A tyrosine, with its broad aromatic ring and hydroxyl tip, sits in a helix near the start of our target, the ribonuclease P protein component from Eubacteriales. The binder is a nanobody of 119 residues, numbered sequentially rather than by an antibody scheme.

Target sequence: MKFTTSLKKNHEFKRVYTRGKSVASSHVVLYCLKNGYNANRLGITVGSKVGNAVIRNRVRRRLKEIYRISEDMFSKGWDLVLVSRVRAGEADFKEIRSDFLQVAAKLGLVKQPGLKKEC

Starting nanobody: QVKLQESGGGLVQPGESLTLSCAVSVRISDDFMMGWYRQAPGKQREMVASIAFGDQIFYLDSVKGRFTVSRDNTKNTVKLQMNSLKPEDTAIYYCNAANPGITGRPDYWGQGTQVTVSS

Predicted complex (target, then binder):
């Protein structure tokens, strides 16, 4: 990751969930909250209903990888929480990635030509 | 229409326990945050306990360790176990389902159930 670190603490997730904006898709929900830094922080949530520990760890790794390969497209200054929905446990990597890019675009997190920053 | 109905409130002595229950009339999206808020006379409504997607749980600091929130998806219910009740816990308790989607979709609220802890 180039400009993104992890959200780790429970209160950091709580702030994003309660004060942030979000968009849901079939496989993921993405939350965003402006953080005031020239960097991003990423939290990943995979619920117990997605599957056993092996399945949940696989989905977590896939979500992290999807963000990592897309990181350069993102505006800086965001705390992000990427949530796996139940369908992501059985979904193809490309399906999850497509949903992720769609929800990120709807939130205005993807950089636009001409150097605008948005959420 | 989605309706939330609280039950289990009442008058108790300090140190006693109550269990609040919230029945949801129809299935709601699995990406809703479910939880409990309370409002004491002359105070603002505050979040008491919440279950986010992915089974992350948040508590108000003053109730942590005394209250436990849980969700039973098979019965479409959310419960709040309140132990070691104190007079400052006296309030109307509301069940809430918060939609994490795009701005403009409504949250759902119950009518409230009174909890009174005698001073």
């Amino acid at each position: 990751m180039k400009f993104t670190t992890s959200l780790k603490k429970n209160h950091e997730f709580k702030r994003v969930y309660t004060r942030g904006k979000s968009v849901a898709s079939s496989h993921v929900v993405l939350y965003c909250l402006k953080n005031g830094y020239n960097a991003n922080r990423l939290g990943i949530t995979v619920g117990s209903k997605v599957g056993n520990a092996v399945i949940r760890n696989r989905v977590r790794r896939r979500l992290k990888e999807i963000y990592r390969i897309s990181e350069d497209m993102f505006s800086k200054g965001w705390d992000l929480v990427l949530v796996s929905r139940v369908r992501a446990g059985e979904a193809d990597f490309k399906e999850i990635r497509s949903d992720f890019l769609q929800v990120a675009a709807k939130l205005g997190l993807v950089k636009q030509p001409g150097l605008k920053k948005e959420c | 229409q989605v309706k939330l109905q609280e039950s289990g409130g009442g008058l108790v002595q300090p140190g006693e326990s109550l269990t609040l229950s919230c029945a949801v009339s129809v299935r709601i999206s699995d990406d809703f945050m479910m939880g409990w808020y309370r409002q004491a006379p002359g105070k603002q409504r505050e979040m008491v306990a919440s279950i986010a997607f992915g089974d992350q749980i948040f508590y108000l600091d003053s109730v942590k360790g005394r209250f436990t929130v849980s969700r039973d998806n098979t019965k479409n219910t959310v419960k709040l176990q309140m132990n070691s009740l104190k007079p400052e816990d006296t309030a109307i308790y509301y069940c809430n389902a918060a939609n994490p989607g795009i701005t403009g979709r409504p949250d759902y609220w119950g009518q409230g159930t009174q909890v009174t802890v005698s001073s």

Every structure and binding outcome here comes from computation, not experiment. Each mutant carries one or two swaps in the nanobody and is compared with the baseline, the best design so far.

## Mutant 1: position 56

The starting design has no reliable modelled pose. What happens when Gln56, in CDR2, changes to Met?

Result: The swap is expected to enhance affinity greatly, and this mutant becomes the baseline. Met56 lies against the target's helix residues Phe13 and Tyr17 and its strand residue Thr45. A flexible, nonpolar side chain probably suits this aromatic patch better than a polar amide.

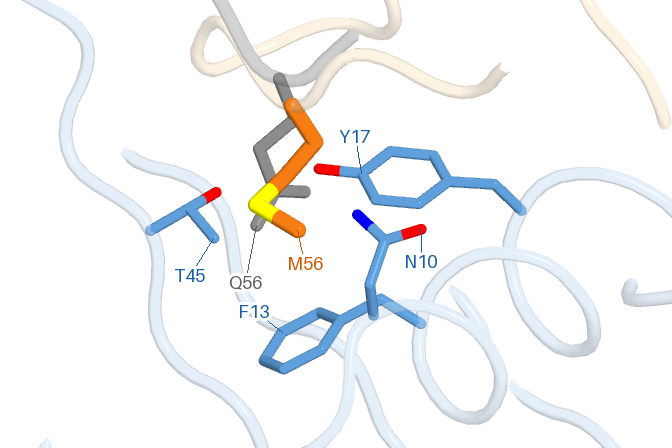
Gln56 to Met beside the target's Asn10, Phe13, Tyr17 and Thr45, with the old side chain gray, the new one orange and target residues blue. Throughout, dashed lines are the polar contacts of just the one model drawn; the description keeps to bonds found in a majority of the models.

## Mutant 2: positions 57 and 102

What follows from Ile57 to Val in CDR2, with Ile102 to Thr in CDR3?

Result: The pair is predicted to be harmless, and the baseline stays. Val57 keeps the hydrogen bond to the target's Asn10, which uses the binder's backbone. Residue 102 only grazes the target either way. The pose shifts, and binder residues 103 and 104 form hydrogen bonds to the backbone of the target's Gly20 and Thr18, without a net gain.

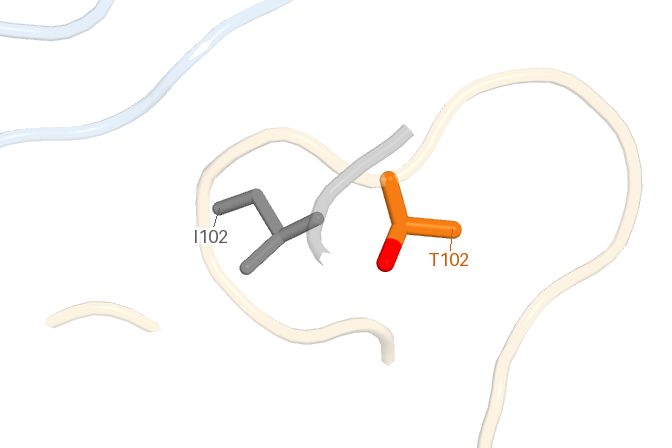
Ile102 to Thr, with the old binder overlaid on the new pose and no target residue near enough to draw.

## Mutant 3: positions 53 and 100

How does the design respond to Phe53 to Pro in CDR2 and Pro100 to Thr in CDR3?

Result: It comes out ahead in the prediction, and both swaps enter the baseline. Pro53 gives up phenylalanine's packing on the target's Val29, Val83, Ser84 and Arg85, resting instead on Tyr17 and keeping the backbone hydrogen bond to it. Where Pro100 only brushed the surface, Thr100 packs and hydrogen-bonds with the target's Tyr31, and its backbone bonds to Ser22. Either swap, or both, could account for the gain.

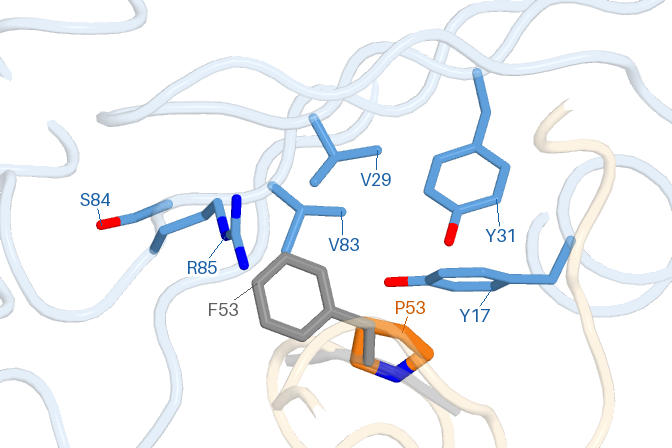
Phe53 to Pro among the target's Tyr17, Val29, Tyr31, Val83, Ser84 and Arg85.

## Mutant 4: positions 55 and 101

What do Asp55 to Thr in CDR2 and Gly101 to His in CDR3 do together?

Result: They are expected to reduce affinity sharply. Asp55 packs on the target's Gly47 and hydrogen-bonds to Ser48, including its backbone, whereas Thr55 makes no lasting contact. His101, like the glycine, hardly reaches the target. The pose moves, and the binder's Pro53 and Met56 lose contacts with the target's Tyr17. Losing the carboxylate is a plausible cause, though the histidine may contribute.

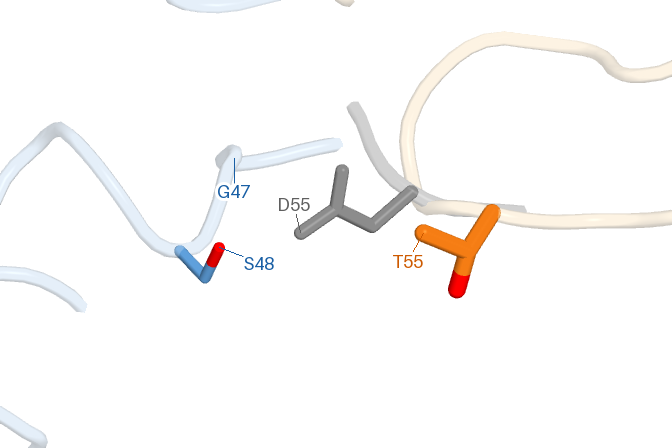
Asp55 to Thr near the target's Gly47 and Ser48.

## Mutant 5: positions 34 and 102

Does it matter if Met34 changes to Leu in CDR1 while Ile102 changes to Ser?

Result: The prediction is about level, so neither swap is kept. Residue 34 has no stable target contact in either form, and Ser102 only skims the target's Ser22, where isoleucine packs. The binder's Asp30 and Asp31 gain packing on the target's Arg85, while binder Met33 leaves target Thr18.

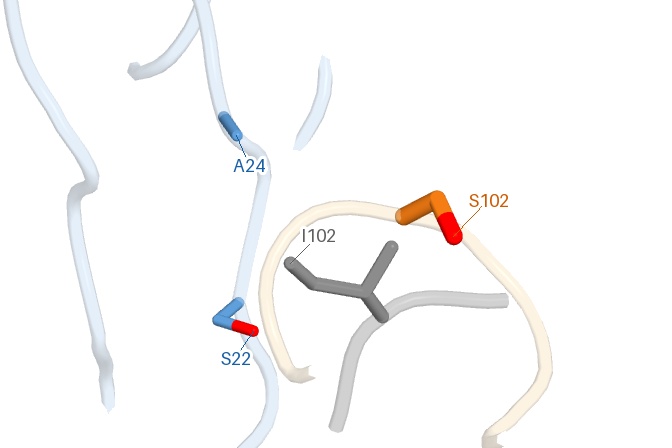
Ile102 to Ser near the target's Ser22 and Ala24.

## Mutant 6: position 34

And what about Met34 to Leu by itself?

Result: It is predicted to be harmless, though no improvement. One nonpolar side chain replaces another, and neither engages the target. The baseline keeps methionine.

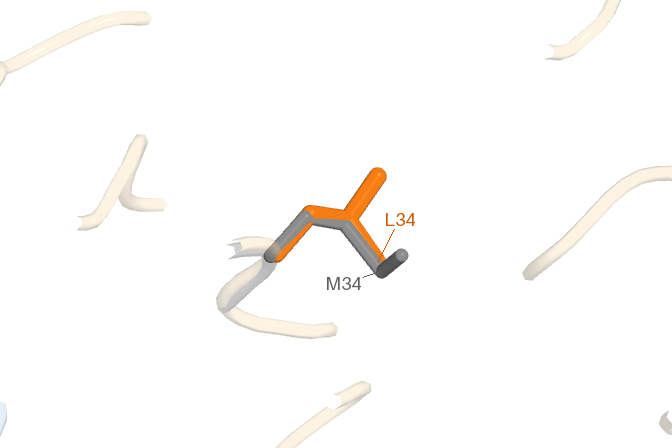
Met34 to Leu, with no target residue close enough to show.

## Mutant 7: position 58

What is the effect of Phe58 to Asn in CDR2?

Result: This swap is predicted to be very harmful, leaving no dependable pose. Phe58 lies along the target's helix, across Asn10, Phe13, Lys14 and Tyr17. Its ring can cover both aromatic neighbours and the hydrocarbon stem of the lysine, which a small amide probably cannot do.

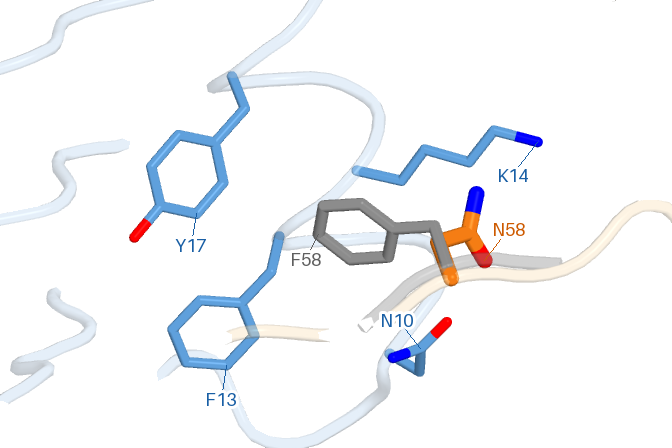
Phe58 to Asn, overlaid on the baseline pose, beside the target's Asn10, Phe13, Lys14 and Tyr17.

## Mutant 8: position 52

How does Ala52 to Lys, also in CDR2, fare?

Result: The mutant comes out far behind in the prediction. Lys52 still touches the target's Tyr17, as alanine does, and adds Thr18, but the pose shifts. The binder's Pro53 loses its hold on target Tyr17, and binder Lys64 ends up near the like charge of target Lys14. The spot seems to lack room for a long, charged side chain.

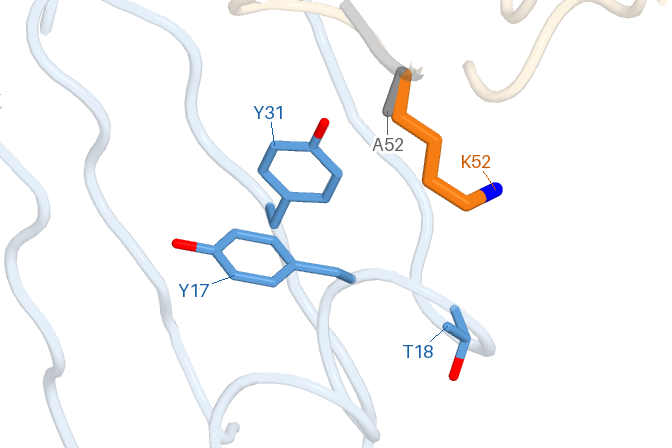
Ala52 to Lys near the target's Tyr17, Thr18 and Tyr31, with the old binder overlaid on the new pose.

## Mutant 9: positions 58 and 100

What comes of combining Phe58 to Leu with Thr100 to Arg?

Result: Affinity is expected to fall steeply. Of the target helix residues under phenylalanine, Leu58 keeps only Lys14. Arg100 still contacts the target's Ser22 and Tyr31 and adds a hydrogen bond to the backbone of Tyr17. Given mutant 7, the missing ring is the likelier cause, but arginine is not tested separately.

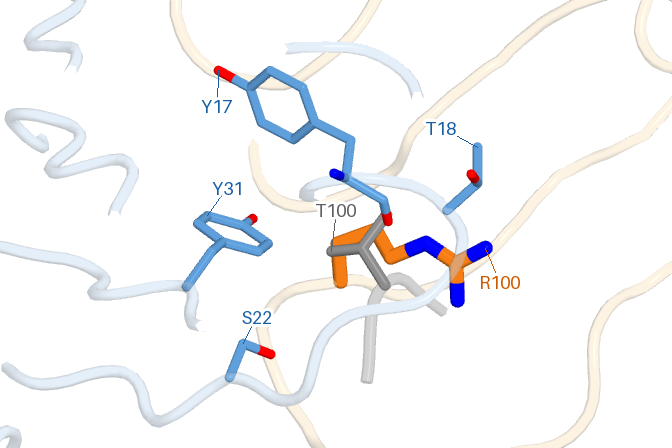
Thr100 to Arg among the target's Tyr17, Thr18, Ser22 and Tyr31.

## Mutant 10: positions 54 and 102

What happens with Gly54 to Arg in CDR2, plus Ile102 to Pro?

Result: The combination is predicted to be highly harmful, and no trustworthy pose emerges. Gly54 sits lightly against the target's Thr45, Val46, Gly47 and Val83, where arginine may not fit. Proline removes a backbone NH and restricts CDR3 where Ile102 meets the target's Ser22. Either could be responsible.

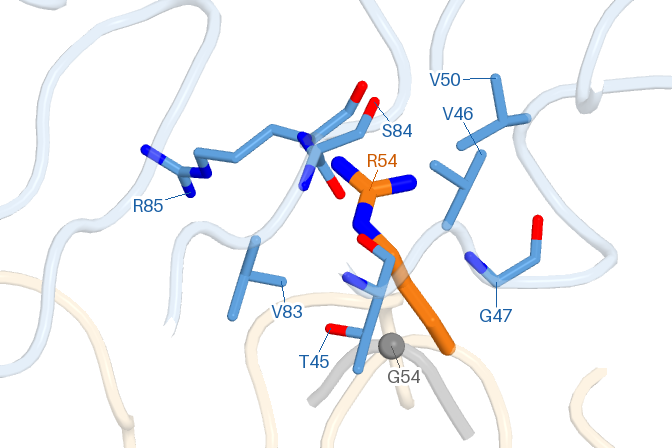
Gly54 to Arg, overlaid on the baseline pose, near the target's Thr45, Val46, Gly47, Val83 and Arg85.

## Mutant 11: positions 29 and 53

Where do Ser29 to Ala in CDR1 and Pro53 to Tyr leave the design?

Result: It comes out behind in the prediction. Ala29 lacks the hydroxyl of serine, and the hydrogen bond to the target's Arg85 disappears. Tyr53 keeps the backbone bond to the target's Tyr17 but packs instead on Val29, Val83 and Arg85, also hydrogen-bonding to the arginine. This resembles the earlier Phe53 and suggests that reaching those residues is not enough, although the two swaps cannot be separated.

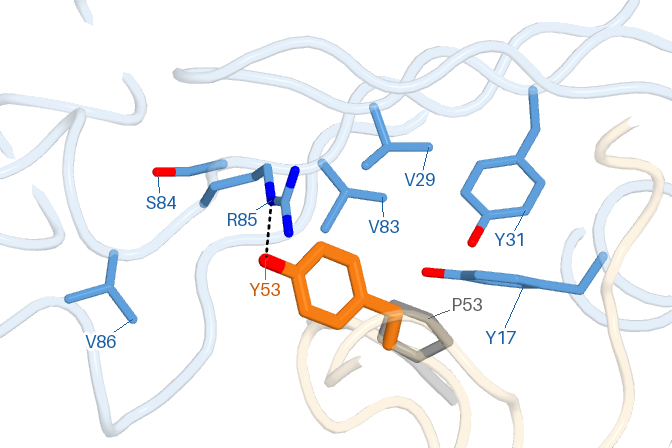
Pro53 to Tyr among the target's Tyr17, Val29, Tyr31, Val83 and Arg85.

## Mutant 12: positions 57 and 102

What if Ile57 changes to Ser and Ile102 to Gln?

Result: Affinity is expected to stay much the same, and the baseline stands. Ser57 retains the backbone bond to the target's Asn10, and Gln102 packs on Ser22 as isoleucine does, though binder Met56 slips off target Tyr17. Neither position appears to need a nonpolar side chain.

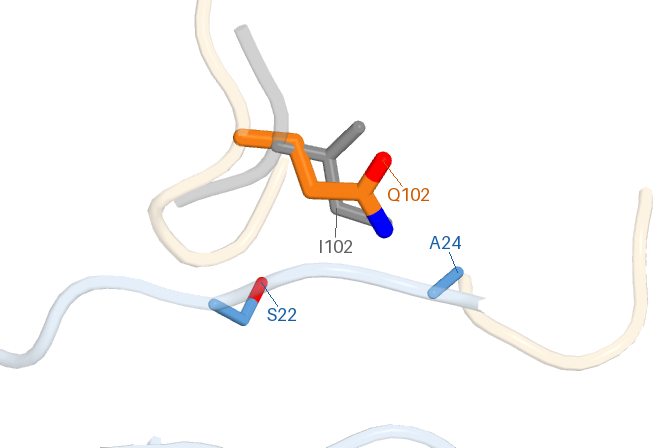
Ile102 to Gln beside the target's Ser22 and Ala24.

## Mutant 13: position 33

What does Met33 to Leu, in CDR1, do?

Result: The swap is expected to reduce affinity. Both side chains pack on the target's Thr18. The binder's Asp30 trades its salt bridge with target Arg85 for one with Lys49, and binder Arg105 gains a hydrogen bond to the backbone of target Tyr17. These contacts do not explain the loss, though branched leucine may fit less easily than flexible methionine.

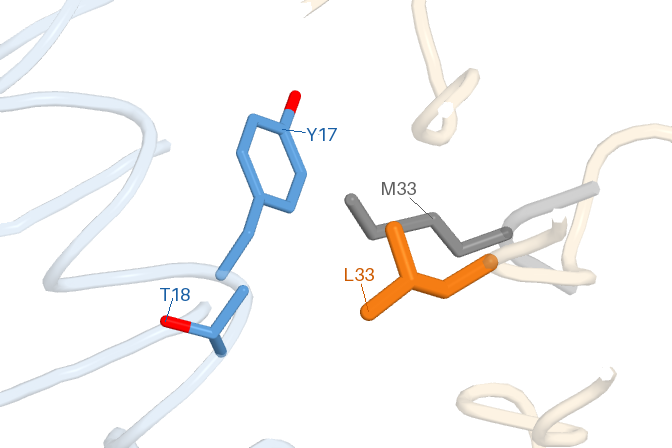
Met33 to Leu beside the target's Tyr17 and Thr18.

## Mutant 14: positions 57 and 100

How does Ile57 to Val perform alongside Thr100 to Ile?

Result: The pair is predicted to be harmful. Val57 again keeps its bond to the target's Asn10. Ile100 packs on the target's Tyr31 but loses the hydrogen bonds to Tyr31 and Ser22. Since Val57 is tolerated in mutant 2, position 100 is the likelier cause, perhaps because it needs a small polar side chain.

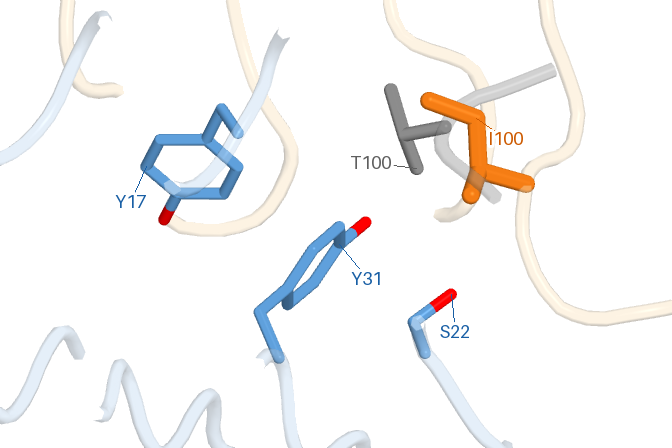
Thr100 to Ile near the target's Tyr17, Ser22 and Tyr31.

## Mutant 15: position 53

What follows from Pro53 to Lys?

Result: A large drop in affinity is expected, and the model finds no convincing pose. Lysine replaces the compact ring resting on the target's Tyr17 with a flexible, charged chain. That may loosen CDR2 and put a charge near the target's valines and Arg85.

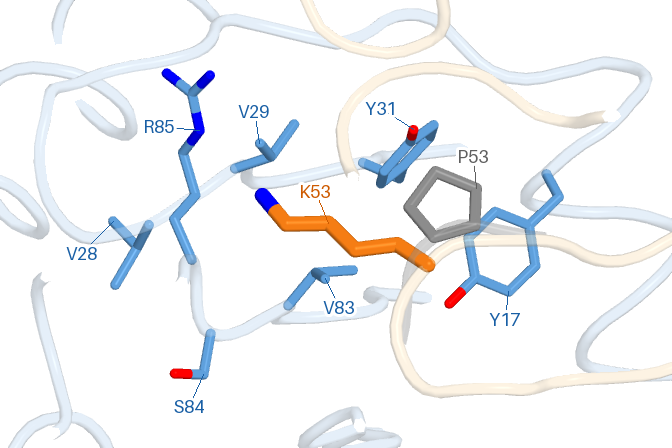
Pro53 to Lys, overlaid on the baseline pose, among the target's Tyr17, Val29, Tyr31, Val83 and Arg85.

## Mutant 16: position 53

And how does Pro53 to Asn compare with the baseline?

Result: It comes out far behind in the prediction. Asn53 keeps the backbone bond to the target's Tyr17 and gains packing and a hydrogen bond with Tyr31, but no longer packs on Tyr17. Binder Asp30 also loses its salt bridge to target Arg85. Proline's rigidity and nonpolar fit seem worth more here than an added hydrogen bond.

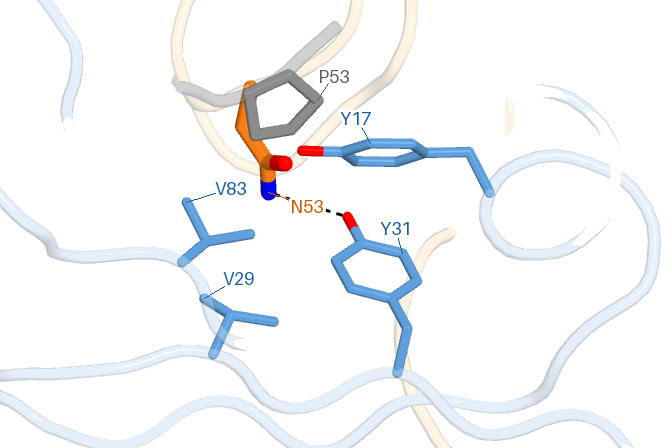
Pro53 to Asn among the target's Tyr17, Val29, Tyr31 and Val83.

## Mutant 17: position 30

What is the effect of lengthening Asp30 to Glu in CDR1?

Result: The swap is predicted to be harmless but is not adopted. Glu30 preserves the salt bridge to the target's Arg85, adds packing on Arg85 and Val86, and hydrogen-bonds to the Val86 backbone. Either acid seems to serve, and the extra contacts bring no clear benefit.

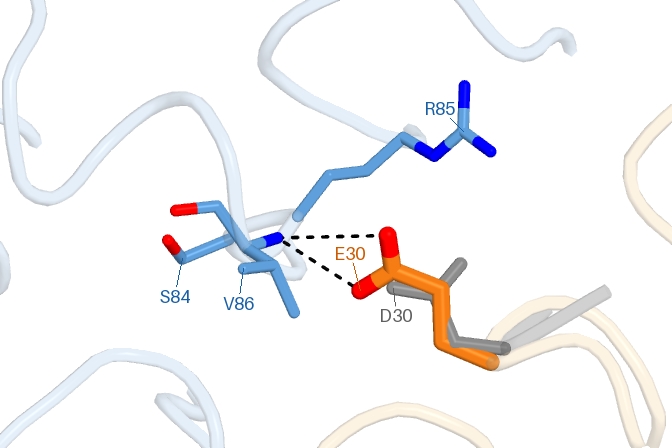
Asp30 to Glu beside the target's Ser84, Arg85 and Val86.

## Mutant 18: positions 58 and 102

What do Phe58 to Leu and Ile102 to Leu do in combination?

Result: They are expected to reduce affinity greatly. Leu58 touches the target's Asn10 and Lys14 but misses Phe13 and Tyr17. Leu102 moves from the target's Ser22 to Arg19, Gly20 and Lys21, with a backbone bond to Gly20. Binder Met33 and Met56 also lose packing on the target's helix. Every mutant lacking Phe58 falls far behind, which points to the ring, though Leu102 may play a part.

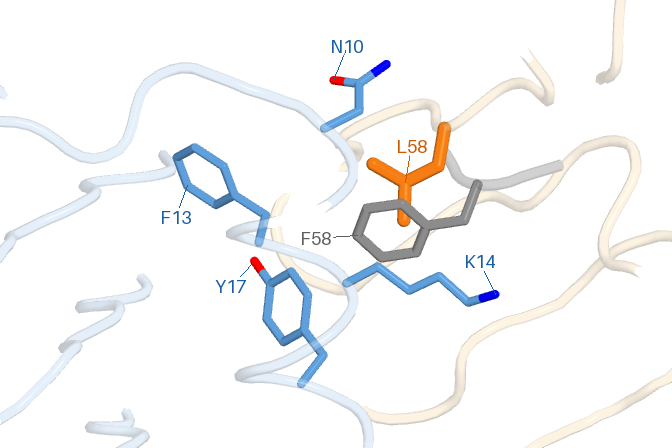
Phe58 to Leu beside the target's Asn10, Phe13, Lys14 and Tyr17.

## Mutant 19: positions 32 and 106

What happens with Phe32 to Trp in CDR1 and Pro106 to Thr in CDR3?

Result: The pair is predicted to be helpful, and both swaps are kept. Neither position makes a lasting target contact before or after, so direct contacts do not explain the gain. The swaps may reshape the loops: binder Met33 now packs on target Tyr17, and binder Asp30 switches its salt bridge from target Arg85 to Lys49. That switch also occurs in mutants 9 and 13, so it is unlikely to be the whole reason.

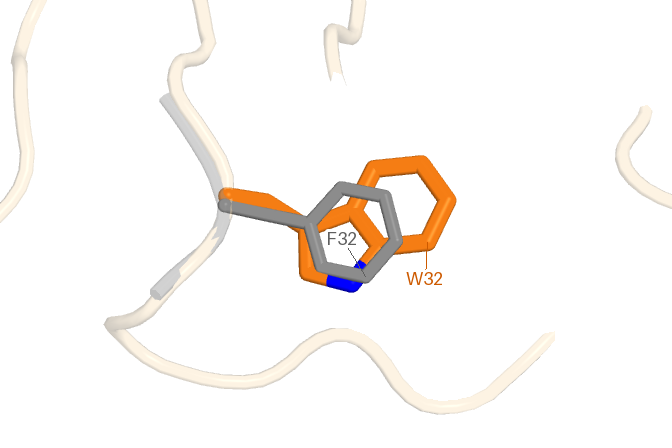
Phe32 to Trp, with no target residue within drawing distance.

## The resulting design

Mutant 19 is the best design overall, far ahead of the start in the prediction and with a confidently modelled interface. It carries Phe32 to Trp, Phe53 to Pro, Gln56 to Met, Pro100 to Thr and Pro106 to Thr.

Final nanobody: QVKLQESGGGLVQPGESLTLSCAVSVRISDDWMMGWYRQAPGKQREMVASIAPGDMIFYLDSVKGRFTVSRDNTKNTVKLQMNSLKPEDTAIYYCNAANTGITGRTDYWGQGTQVTVSS

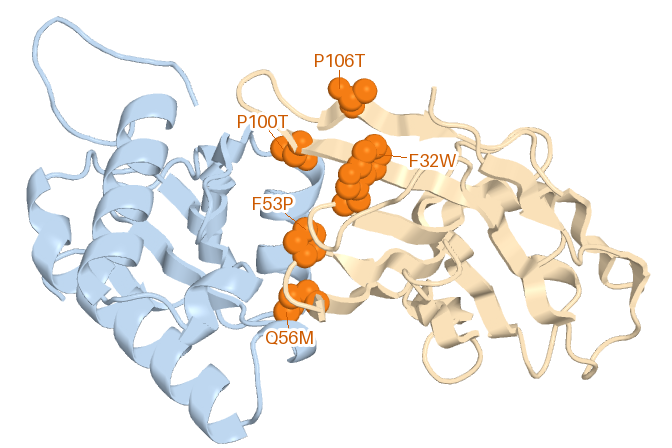
The whole final complex, with the target pale blue, the binder pale orange and side chains that differ from the start as orange spheres.

## What this target wants

The predictions favor nonpolar side chains gathered around the target's Tyr17 and its helix. The binder's Met33, Ala52, Pro53, Met56 and Phe58 all pack on that tyrosine. Single swaps support methionine at 33 and 56, a small residue at 52, proline at 53 and an aromatic ring at 58.

Polar contacts surround this centre. Binder Asp55 hydrogen-bonds to target Ser48, while binder Asp30 and Asp31 pair with target Lys49 and Arg85, so acids appear well suited there. Binder residues 100 to 102 make backbone hydrogen bonds with target Ser22, and threonine, packed on target Tyr31, is the favored choice tried at 100. Binder positions 34, 57 and 102 tolerate some variety, and the noncontacting pair Trp32 and Thr106 is worth keeping.

In the binder, the predictions disfavor lysine at 52 or 53, asparagine at 53, leucine at 33 and loss of the ring at 58. Replacing Gly54 or Asp55 also looks risky, though each is tested only alongside another swap. Added contacts do not reliably help, particularly when they come at the expense of packing on the target's Tyr17.